# A minibinder for a Pseudarthrobacter Mov34/MPN/PAD-1 family protein

The surface covered by the starting minibinder combined a leucine-bearing helix, a proline-rich loop and a hydrophobic patch of strands, with a lysine near the start of the helix. It belonged to a Mov34/MPN/PAD-1 family protein from Pseudarthrobacter.

Target sequence: MRWDAHTKLDIIQEADAAFPNETGGILLGHCQKDFIHITHAIGPGPNAHHQRSTFTPDRDWQYERIDELFSGSQDTLAYLGDWHTHPQGLPCPSKTDLALLNLIAKSPESQCPAPIMCILAPDATGEWFEMLFFYDLTQGEARLHLL

Starting binder, 94 residues: RRLRYLIDEEDLDEEELEELLDEGEMVTYLVMFEDEDGVEQEYYVVDNGDDLFLYNKENRILALRDMGYDATIEEVKDFVKDVLGVDDAEVVRR

Predicted starting complex, target first:
Amino acid sequence: MRWDAHTKLDIIQEADAAFPNETGGILLGHCQKDFIHITHAIGPGPNAHHQRSTFTPDRDWQYERIDELFSGSQDTLAYLGDWHTHPQGLPCPSKTDLALLNLIAKSPESQCPAPIMCILAPDATGEWFEMLFFYDLTQGEARLHLL
Amino acid sequence: RRLRYLIDEEDLDEEELEELLDEGEMVTYLVMFEDEDGVEQEYYVVDNGDDLFLYNKENRILALRDMGYDATIEEVKDFVKDVLGVDDAEVVRR
């Protein structure tokens, strides 16, 4: 798995700007059988609501951004998953996060049977670090994995 | 319409919507033990209602275990034993 460096810097900048509140968005890029390359991060949008333990993204804005990027890529760009922050917590997915991943993985429209979830949390020095999880429906059972 | 990459709530059936609305309760356990050198060790286990996650004191995840339900404290201790090799750790719900 690989990040474009500017994409990772962009989500850290958004995490700093929203601190001490949660923020997040969408990850796009390329997914081959054994290779994930994260090339774009879509933020929360201008009308998102941010709180210390939850946030509500501006979904209409995010959809428009996705449509623009997919059209500009001539269908070479794919949905990879979601990212969000836990500014006062551990990088642990909630039960709601798992339910969302499961629905994305089962949706034929997503064409993403193993969506990733990137959670940023502060380390002991207060610097952001990311943990990546991926949700896998292979073998007929839903499984959460560390990347 | 281009919804194949995101889930639209109005297209969900009742069971799917109930799963998204079931926030569950995240439970954190403090795990403490003295190692062979007499040094105090500190770890955390988080139960999100479906899985157990083991973290070190630097907030780095070391392992996860797929439970499918809320774990009992004995199951948390078993998880700690399986990952850290310690069967006498003090486990305290926070």
């Amino acid at each position: 798995m690989r990040w474009d460096a500017h994409t990772k810097l962009d989500i850290i900048q958004e995490a700093d700007a929203a601190f001490p509140n949660e923020t997040g968005g969408i990850l796009l890029g390329h997914c081959q059988k054994d290779f994930i390359h994260i090339t774009h991060a879509i933020g929360p949008g201008p009308n998102a609501h941010h709180q210390r333990s939850t946030f509500t993204p501006d979904r209409d804005w995010q959809y428009e951004r996705i449509d623009e990027l997919f059209s500009g890529s001539q269908d070479t760009l794919a949905y990879l998953g979601d990212w969000h922050t836990h500014p006062q917590g551990l990088p642990c997915p909630s039960k709601t996060d798992l339910a969302l991943l499961n629905l994305i993985a089962k949706s034929p429209e997503s064409q993403c049977p193993a969506p990733i979830m990137c959670i940023l949390a502060p380390d002991a020095t207060g610097e952001w670090f990311e943990m990546l999880f991926f949700y896998d429906l292979t073998q007929g059972e839903a499984r959460l994995h560390l990347l | 319409r281009r919804l194949r990459y995101l889930i639209d709530e109005e297209d969900l059936d009742e069971e799917e919507l109930e799963e998204l609305l079931d926030e569950g309760e995240m439970v954190t356990y403090l795990v403490m033990f003295e190692d062979e050198d007499g040094v105090e060790q500190e770890y955390y286990v988080v139960d999100n209602g479906d899985d157990l996650f083991l973290y070190n004191k630097e907030n780095r995840i070391l392992a996860l275990r797929d439970m499918g339900y809320d774990a009992t404290i004995e199951e948390v201790k078993d998880f700690v034993k399986d990952v850290l090799g310690v069967d006498d750790a003090e486990v305290v719900r926070r």

Binder Ile7, Leu12 and Leu20 gathered around target Leu103, binder Phe53 and Tyr55 lay along the loop, and binder Ile61 and Leu64 reached the strands. All structures and effects on binding here were computed, so they are plausible guesses rather than measurements. Each design was made from, and compared with, the best so far, called the incumbent.

## 1. Ile61Ala

Binder loop residue Ile61, which rested against target Met131 and Leu146, was shortened to alanine. The calculation had no real preference. Ala61 kept only Leu146, and in a shifted pose binder Leu64 gained target Phe133 while binder Glu16 and Leu20 lost helix contacts. Gains and losses may have cancelled.

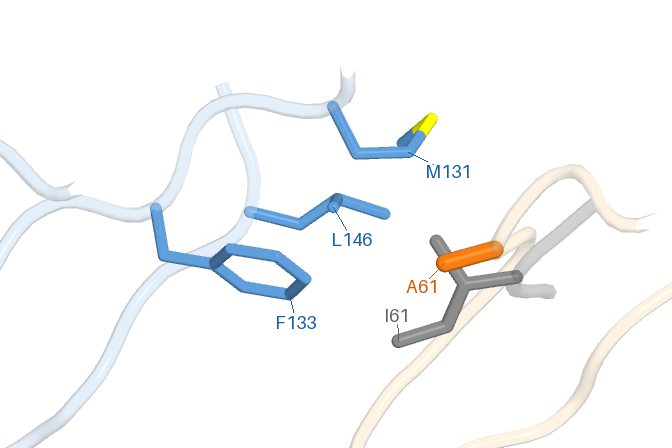
Ile61Ala beside target Met131, Phe133 and Leu146, with the old side chain gray, the new one orange and target residues blue. In every panel, a dashed line is a polar contact in that particular model; the description keeps to bonds found in a majority of the models.

## 2. Leu6Phe and Tyr44Gln

Leu6, in the binder's N-terminal loop, touched target Tyr79, while Tyr44, in its second strand, had no lasting contact. The pair of substitutions was computed to be favorable, and this design became the incumbent.

Phe6 kept target Tyr79 and added Glu109 and Ser110, and Gln44 met target Leu90. Binder Arg4 gained a salt bridge to target Asp82, and binder Tyr5 settled against target Tyr63 and Ile66. The larger ring may have seated the whole loop, although this design alone could not apportion credit.

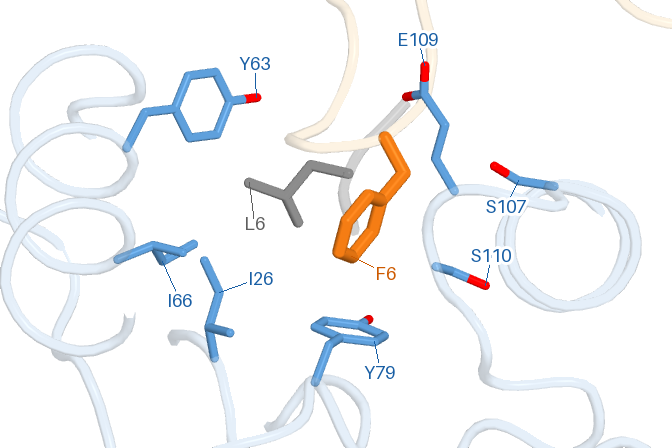
Leu6Phe among target residues including Tyr79, Glu109 and Ser110.

## 3. Asp22Lys

Binder loop residue Asp22 formed a salt bridge with target Lys95. Reversing its charge was strongly disfavored by the calculation. Lys22 found no stable partner, probably because an attraction had become a repulsion between two lysines.

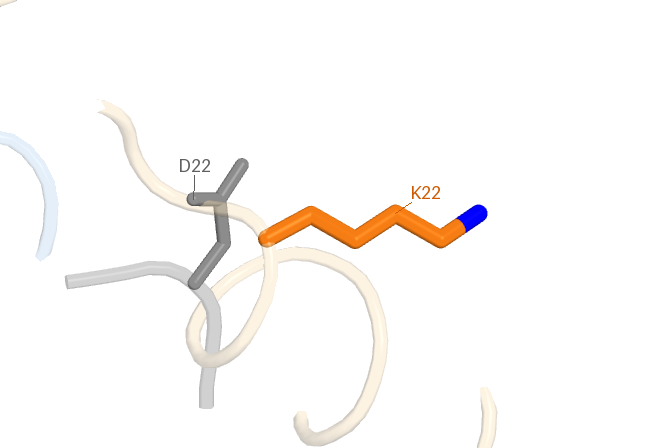
Asp22Lys, with the old binder overlaid on the new pose and no target residue near enough to draw.

## 4. Arg4Asn

Binder Arg4 paired with target Asp82 and touched Leu100, but also lay against the target's like-charged Arg59. With asparagine, the design was expected to bind about as well, so the incumbent stayed. Asn4 kept a backbone hydrogen bond to target Tyr63, bonded to Tyr79 and touched Ile104. New contacts and relief from repulsion may have offset the lost salt bridge.

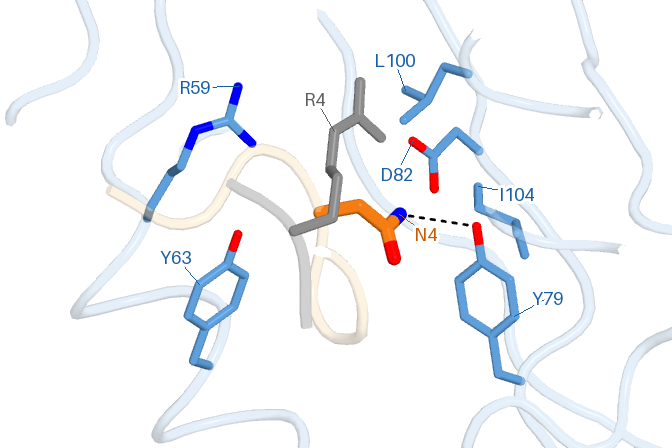
Arg4Asn with target Arg59, Tyr63, Tyr79, Asp82, Leu100 and Ile104.

## 5. Arg1Ser

The binder's first residue, Arg1, had no persistent contact with the target. The serine version was expected to be a weaker binder. Ser1 made no lasting contact either, and binder Asp22 gained a backbone hydrogen bond to target Thr96, so the contacts did not explain the result.

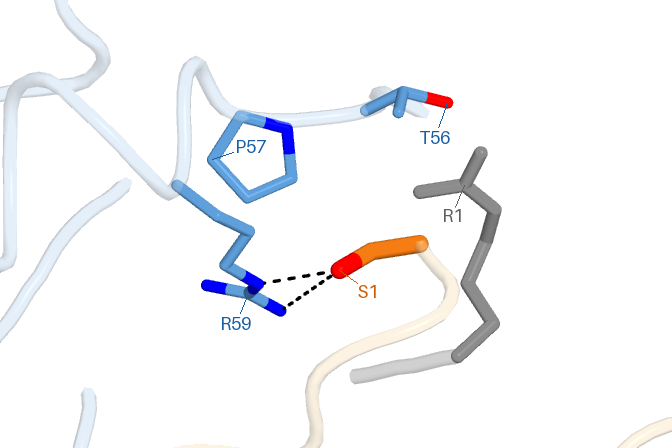
Arg1Ser near target Thr56, Pro57 and Arg59, with the old binder overlaid on the new pose.

## 6. Tyr5Pro

Binder Tyr5 lay across target helix residues Tyr63, Ile66, Asp67 and Phe70, with a hydrogen bond to Asp67 and a backbone one to Tyr63. Proline was computed to be highly unfavorable. It only grazed target Tyr63 and Ser110, and binder Phe6 left target Tyr79 and Ser110. Losing the phenol ring and constraining the backbone probably unseated the loop.

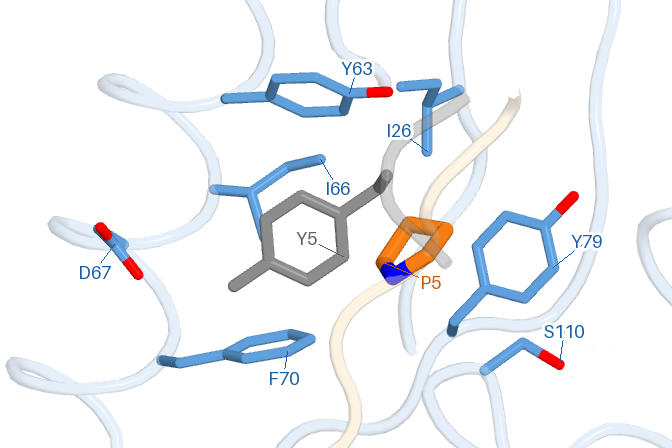
Tyr5Pro with target residues including Tyr63, Ile66, Asp67 and Phe70.

## 7. Phe6Leu

Binder Phe6, which contacted target Tyr79, Glu109 and Ser110, reverted to leucine while Gln44 remained. This design was expected to be a much weaker binder. The pose shifted, Leu6 moved to target Ile26, Tyr63 and Ile66, and binder Arg4 lost its salt bridge. The reversal isolated the importance of Phe6, whose ring apparently held the loop in place.

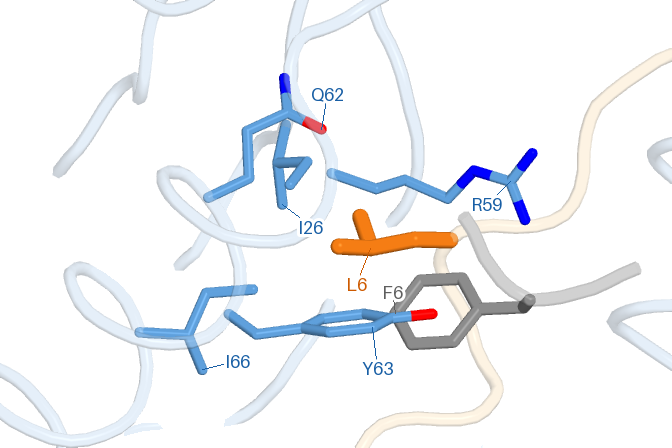
Phe6Leu near target Ile26, Tyr63 and Ile66, with the old binder overlaid on the new pose.

## 8. Tyr55Phe and Glu58Asn

Tyr55, in the binder's third strand, touched target Leu90 and Pro91 and hydrogen-bonded to the Pro91 backbone. Binder loop residue Glu58 brushed target Asp123 and Phe129. The calculation disfavored the combination.

Phe55 stayed on the target loop without that hydrogen bond, and Asn58 met target Ala124. The pose shifted, costing binder Arg4 its salt bridge and Phe6 its contacts with target Tyr79 and Glu109. These distant losses may have mattered more than the local ones.

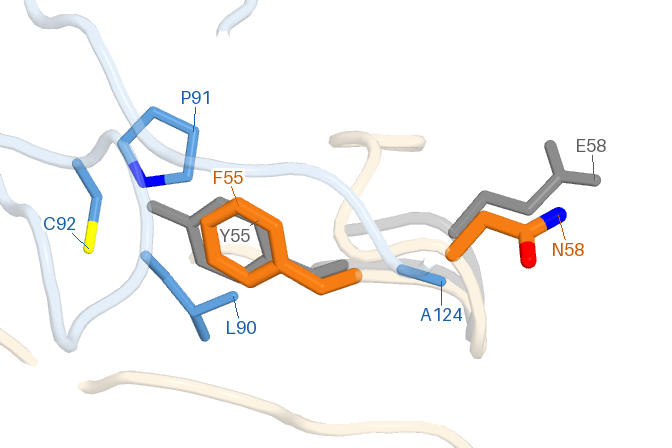
Tyr55Phe and Glu58Asn with target Leu90, Pro91, Cys92 and Ala124.

## 9. Arg2Gln and Arg60Tyr

In the binder's loops, Arg2 leaned on target Tyr63 and Arg60 on target Phe129. Replacing both was computed to be unfavorable. Gln2 lost its contact, while Tyr60 kept Phe129 and hydrogen-bonded to target Asp123. Either substitution, or the combined loss of positive charge, could have been responsible.

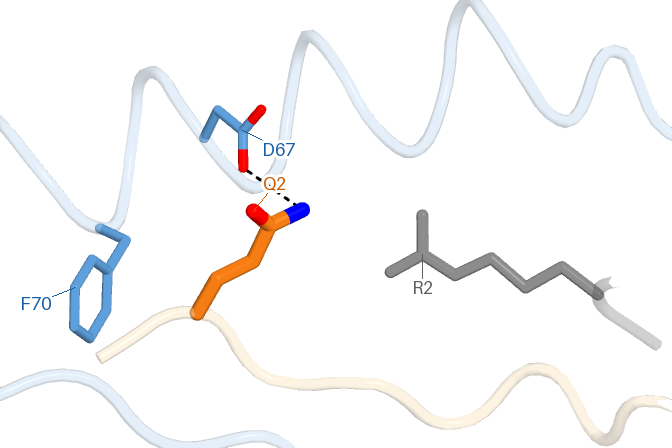
Arg2Gln near target Asp67 and Phe70, with the old binder overlaid on the new pose.

## 10. Arg2Lys

Binder Arg2, against target Tyr63, was now changed alone and kept its charge. Predicted binding was essentially unchanged, and the incumbent stood. Lys2 had no regular partner, suggesting that the lost Tyr63 contact did not by itself explain design 9.

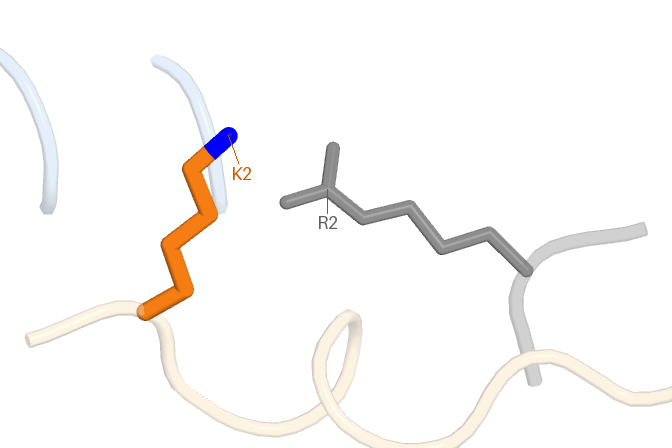
Arg2Lys, with the old binder overlaid on the new pose and no target residue near enough to draw.

## 11. Ile61Ala

Ile61Ala returned in a binder carrying Phe6 and Gln44, where Ile61 touched target Met131, Phe133 and Leu146. It was favored by the calculation and joined the incumbent.

Ala61 kept only Leu146, while binder Leu64 gained target Phe133 and His145. The smaller side chain may have let Leu64 settle onto the strands. Unlike in design 1, the helix contacts survived, perhaps because the N-terminal loop was better anchored.

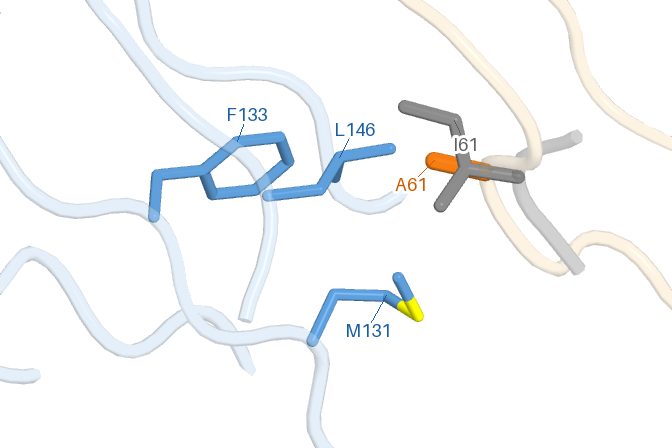
Ile61Ala with target Met131, Phe133 and Leu146.

## 12. Asp8Lys and Glu58Asn

Of these binder loop residues, Asp8 had no consistent contact and Glu58 skimmed target Asp123 and Phe129. The substitutions were computed to be roughly neutral and were not kept. Lys8 remained free and Asn58 only grazed target Asp123, Ala124 and Phe129, so both positions seemed peripheral.

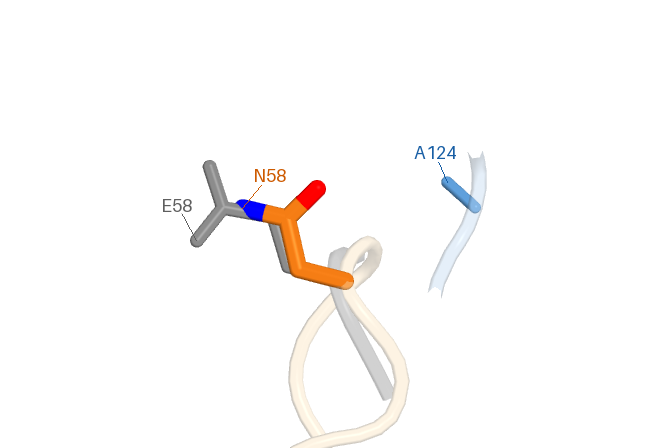
Glu58Asn beside target Ala124.

## 13. Asn59Asp

Binder loop residue Asn59 sat against target Leu90 and Phe129. The calculation heavily disfavored aspartate. In a shifted pose, Asp59 hydrogen-bonded to target Lys95 and Thr96, and binder Arg4 lost target Asp82. A charge was probably poorly tolerated at the original hydrophobic site, and the new bonds apparently did not compensate.

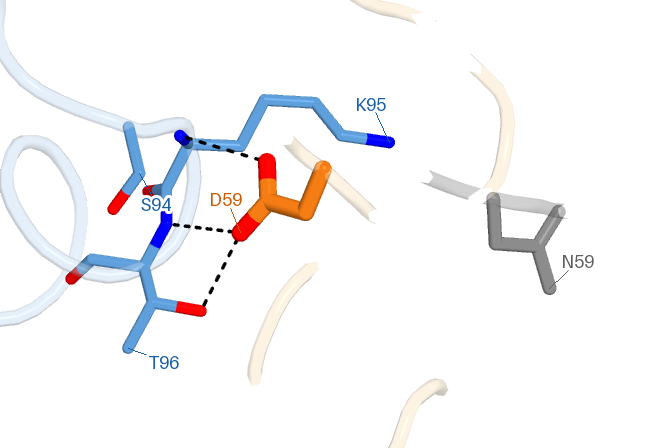
Asn59Asp near target Ser94, Lys95 and Thr96, with the old binder overlaid on the new pose.

## 14. Arg4Asn and Tyr55Phe

Binder Arg4 contacted target Arg59, Asp82 and Leu100, and binder Tyr55 bonded to the backbone of target Pro91. The design was expected to be neither a stronger nor a weaker binder, leaving the incumbent in place. Asn4 touched target Ile104 and made a backbone hydrogen bond to Tyr63, while Phe55 retained target Leu90, Pro91 and Cys92. The tyrosine hydroxyl thus appeared dispensable here.

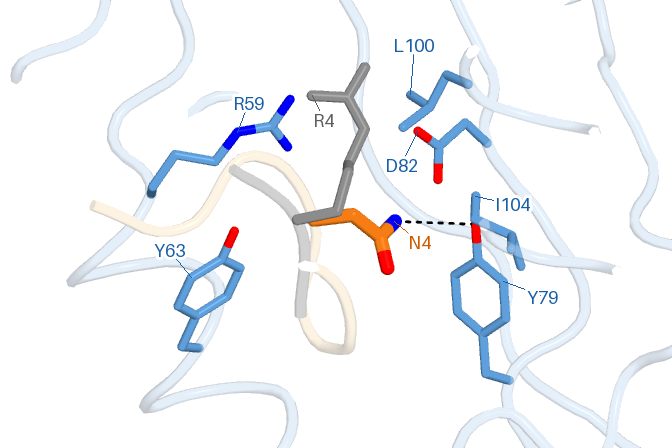
Arg4Asn with target residues including Arg59, Tyr63, Asp82 and Ile104.

## 15. Asp50Glu and Ala61Lys

Binder loop residues Asp50 and Ala61 touched target Lys95 and Leu146, respectively. Together the substitutions were computed to be very unfavorable. Glu50 moved to target Leu98, Lys61 made no lasting contact, and the shifted pose broke binder Arg4's salt bridge, though others formed. Lysine plausibly suited the hydrophobic strands poorly, but its effect was not isolated.

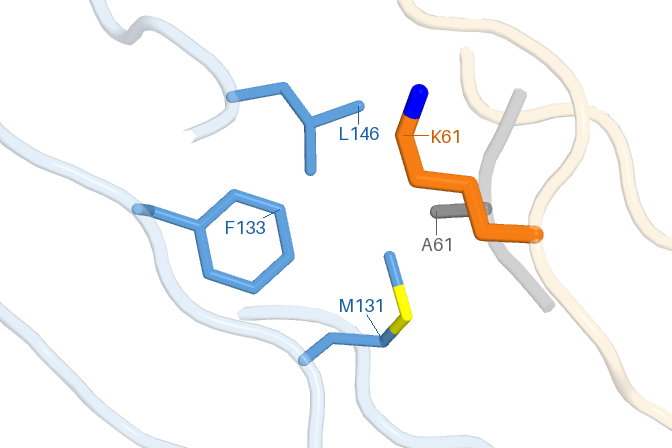
Ala61Lys with target Met131, Phe133 and Leu146.

## 16. Tyr5Pro

Tyr5Pro was repeated with Ala61 present, binder Tyr5 still covering target Tyr63, Ile66, Asp67 and Phe70. The result was expected to be a weaker binder. Pro5 touched target Ser107 and Ser110 and made a backbone hydrogen bond to Tyr63, but binder Phe6 again lost target Tyr79. As before, proline seemed unable to replace the ring's broad contact.

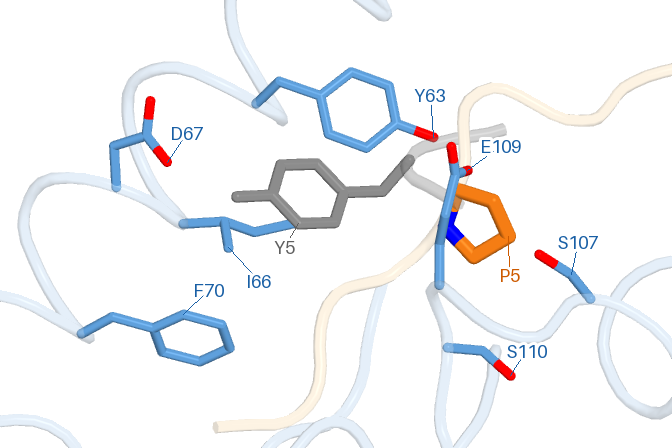
Tyr5Pro with target residues including Tyr63, Phe70, Ser107 and Ser110.

## 17. Arg4Val and Leu62Val

Binder Arg4 contacted target Arg59, Asp82 and Leu100, while Leu62, in the binder's fourth strand, scarcely reached target Leu146. The calculation was indifferent, and neither substitution was kept. Val4 touched target Leu100 and Ile104 and made a backbone hydrogen bond to Tyr63, while Val62 stayed marginal. Hydrophobic contact may have replaced the salt bridge.

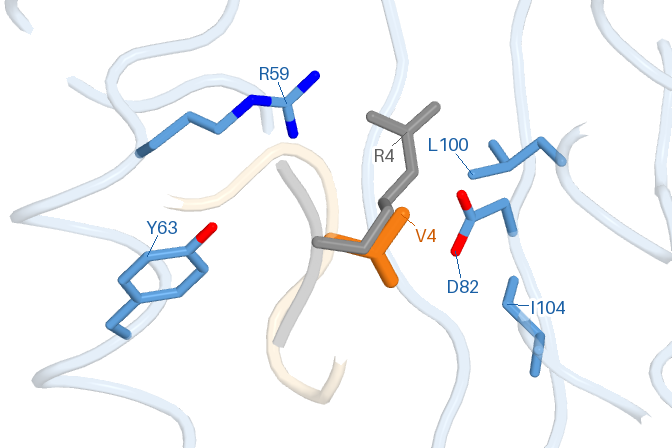
Arg4Val with target Arg59, Tyr63, Asp82, Leu100 and Ile104.

## What the predictions favored

The best was design 11, carrying Leu6Phe, Tyr44Gln and Ile61Ala. It was expected to be a much stronger binder than the start, and its interface was predicted with confidence.

Final binder: RRLRYFIDEEDLDEEELEELLDEGEMVTYLVMFEDEDGVEQEYQVVDNGDDLFLYNKENRALALRDMGYDATIEEVKDFVKDVLGVDDAEVVRR

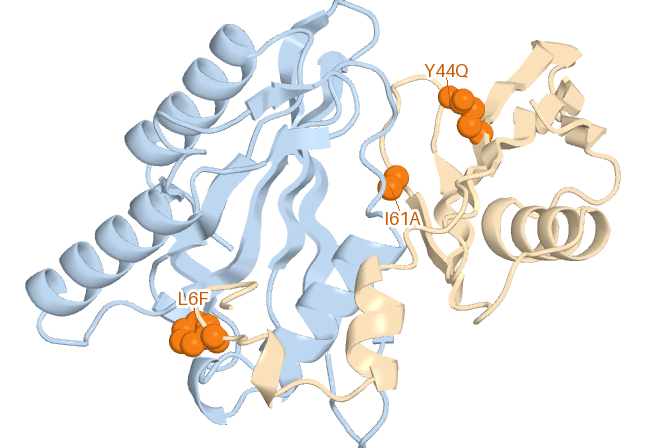
The final complex, with the target pale blue, the binder pale orange and the substituted side chains Phe6, Gln44 and Ala61 as orange spheres.

The predictions favored aromatic rings at binder positions 5 and 6, against the target's Tyr63 helix and Tyr79, and an acid at binder position 22 facing target Lys95. They preferred neutral Asn59 in the binder beside target Leu90 and Phe129 and, once Phe6 and Gln44 were present, a small residue at 61 near binder Leu64. Binder Ile7, Leu20 and Phe53 supplied further hydrophobic contact but were never varied, while position 4 accepted charged, polar and nonpolar side chains.

The calculations argued against proline at binder position 5, leucine at 6, lysine at 22, aspartate at 59 and, for unclear reasons, serine at 1. Asp50Glu with Ala61Lys, Arg2Gln with Arg60Tyr, and Tyr55Phe with Glu58Asn were disfavored as pairs. Several disfavored designs gained local contacts while loosening the binder's N-terminal loop, so a substitution was best judged across the whole interface.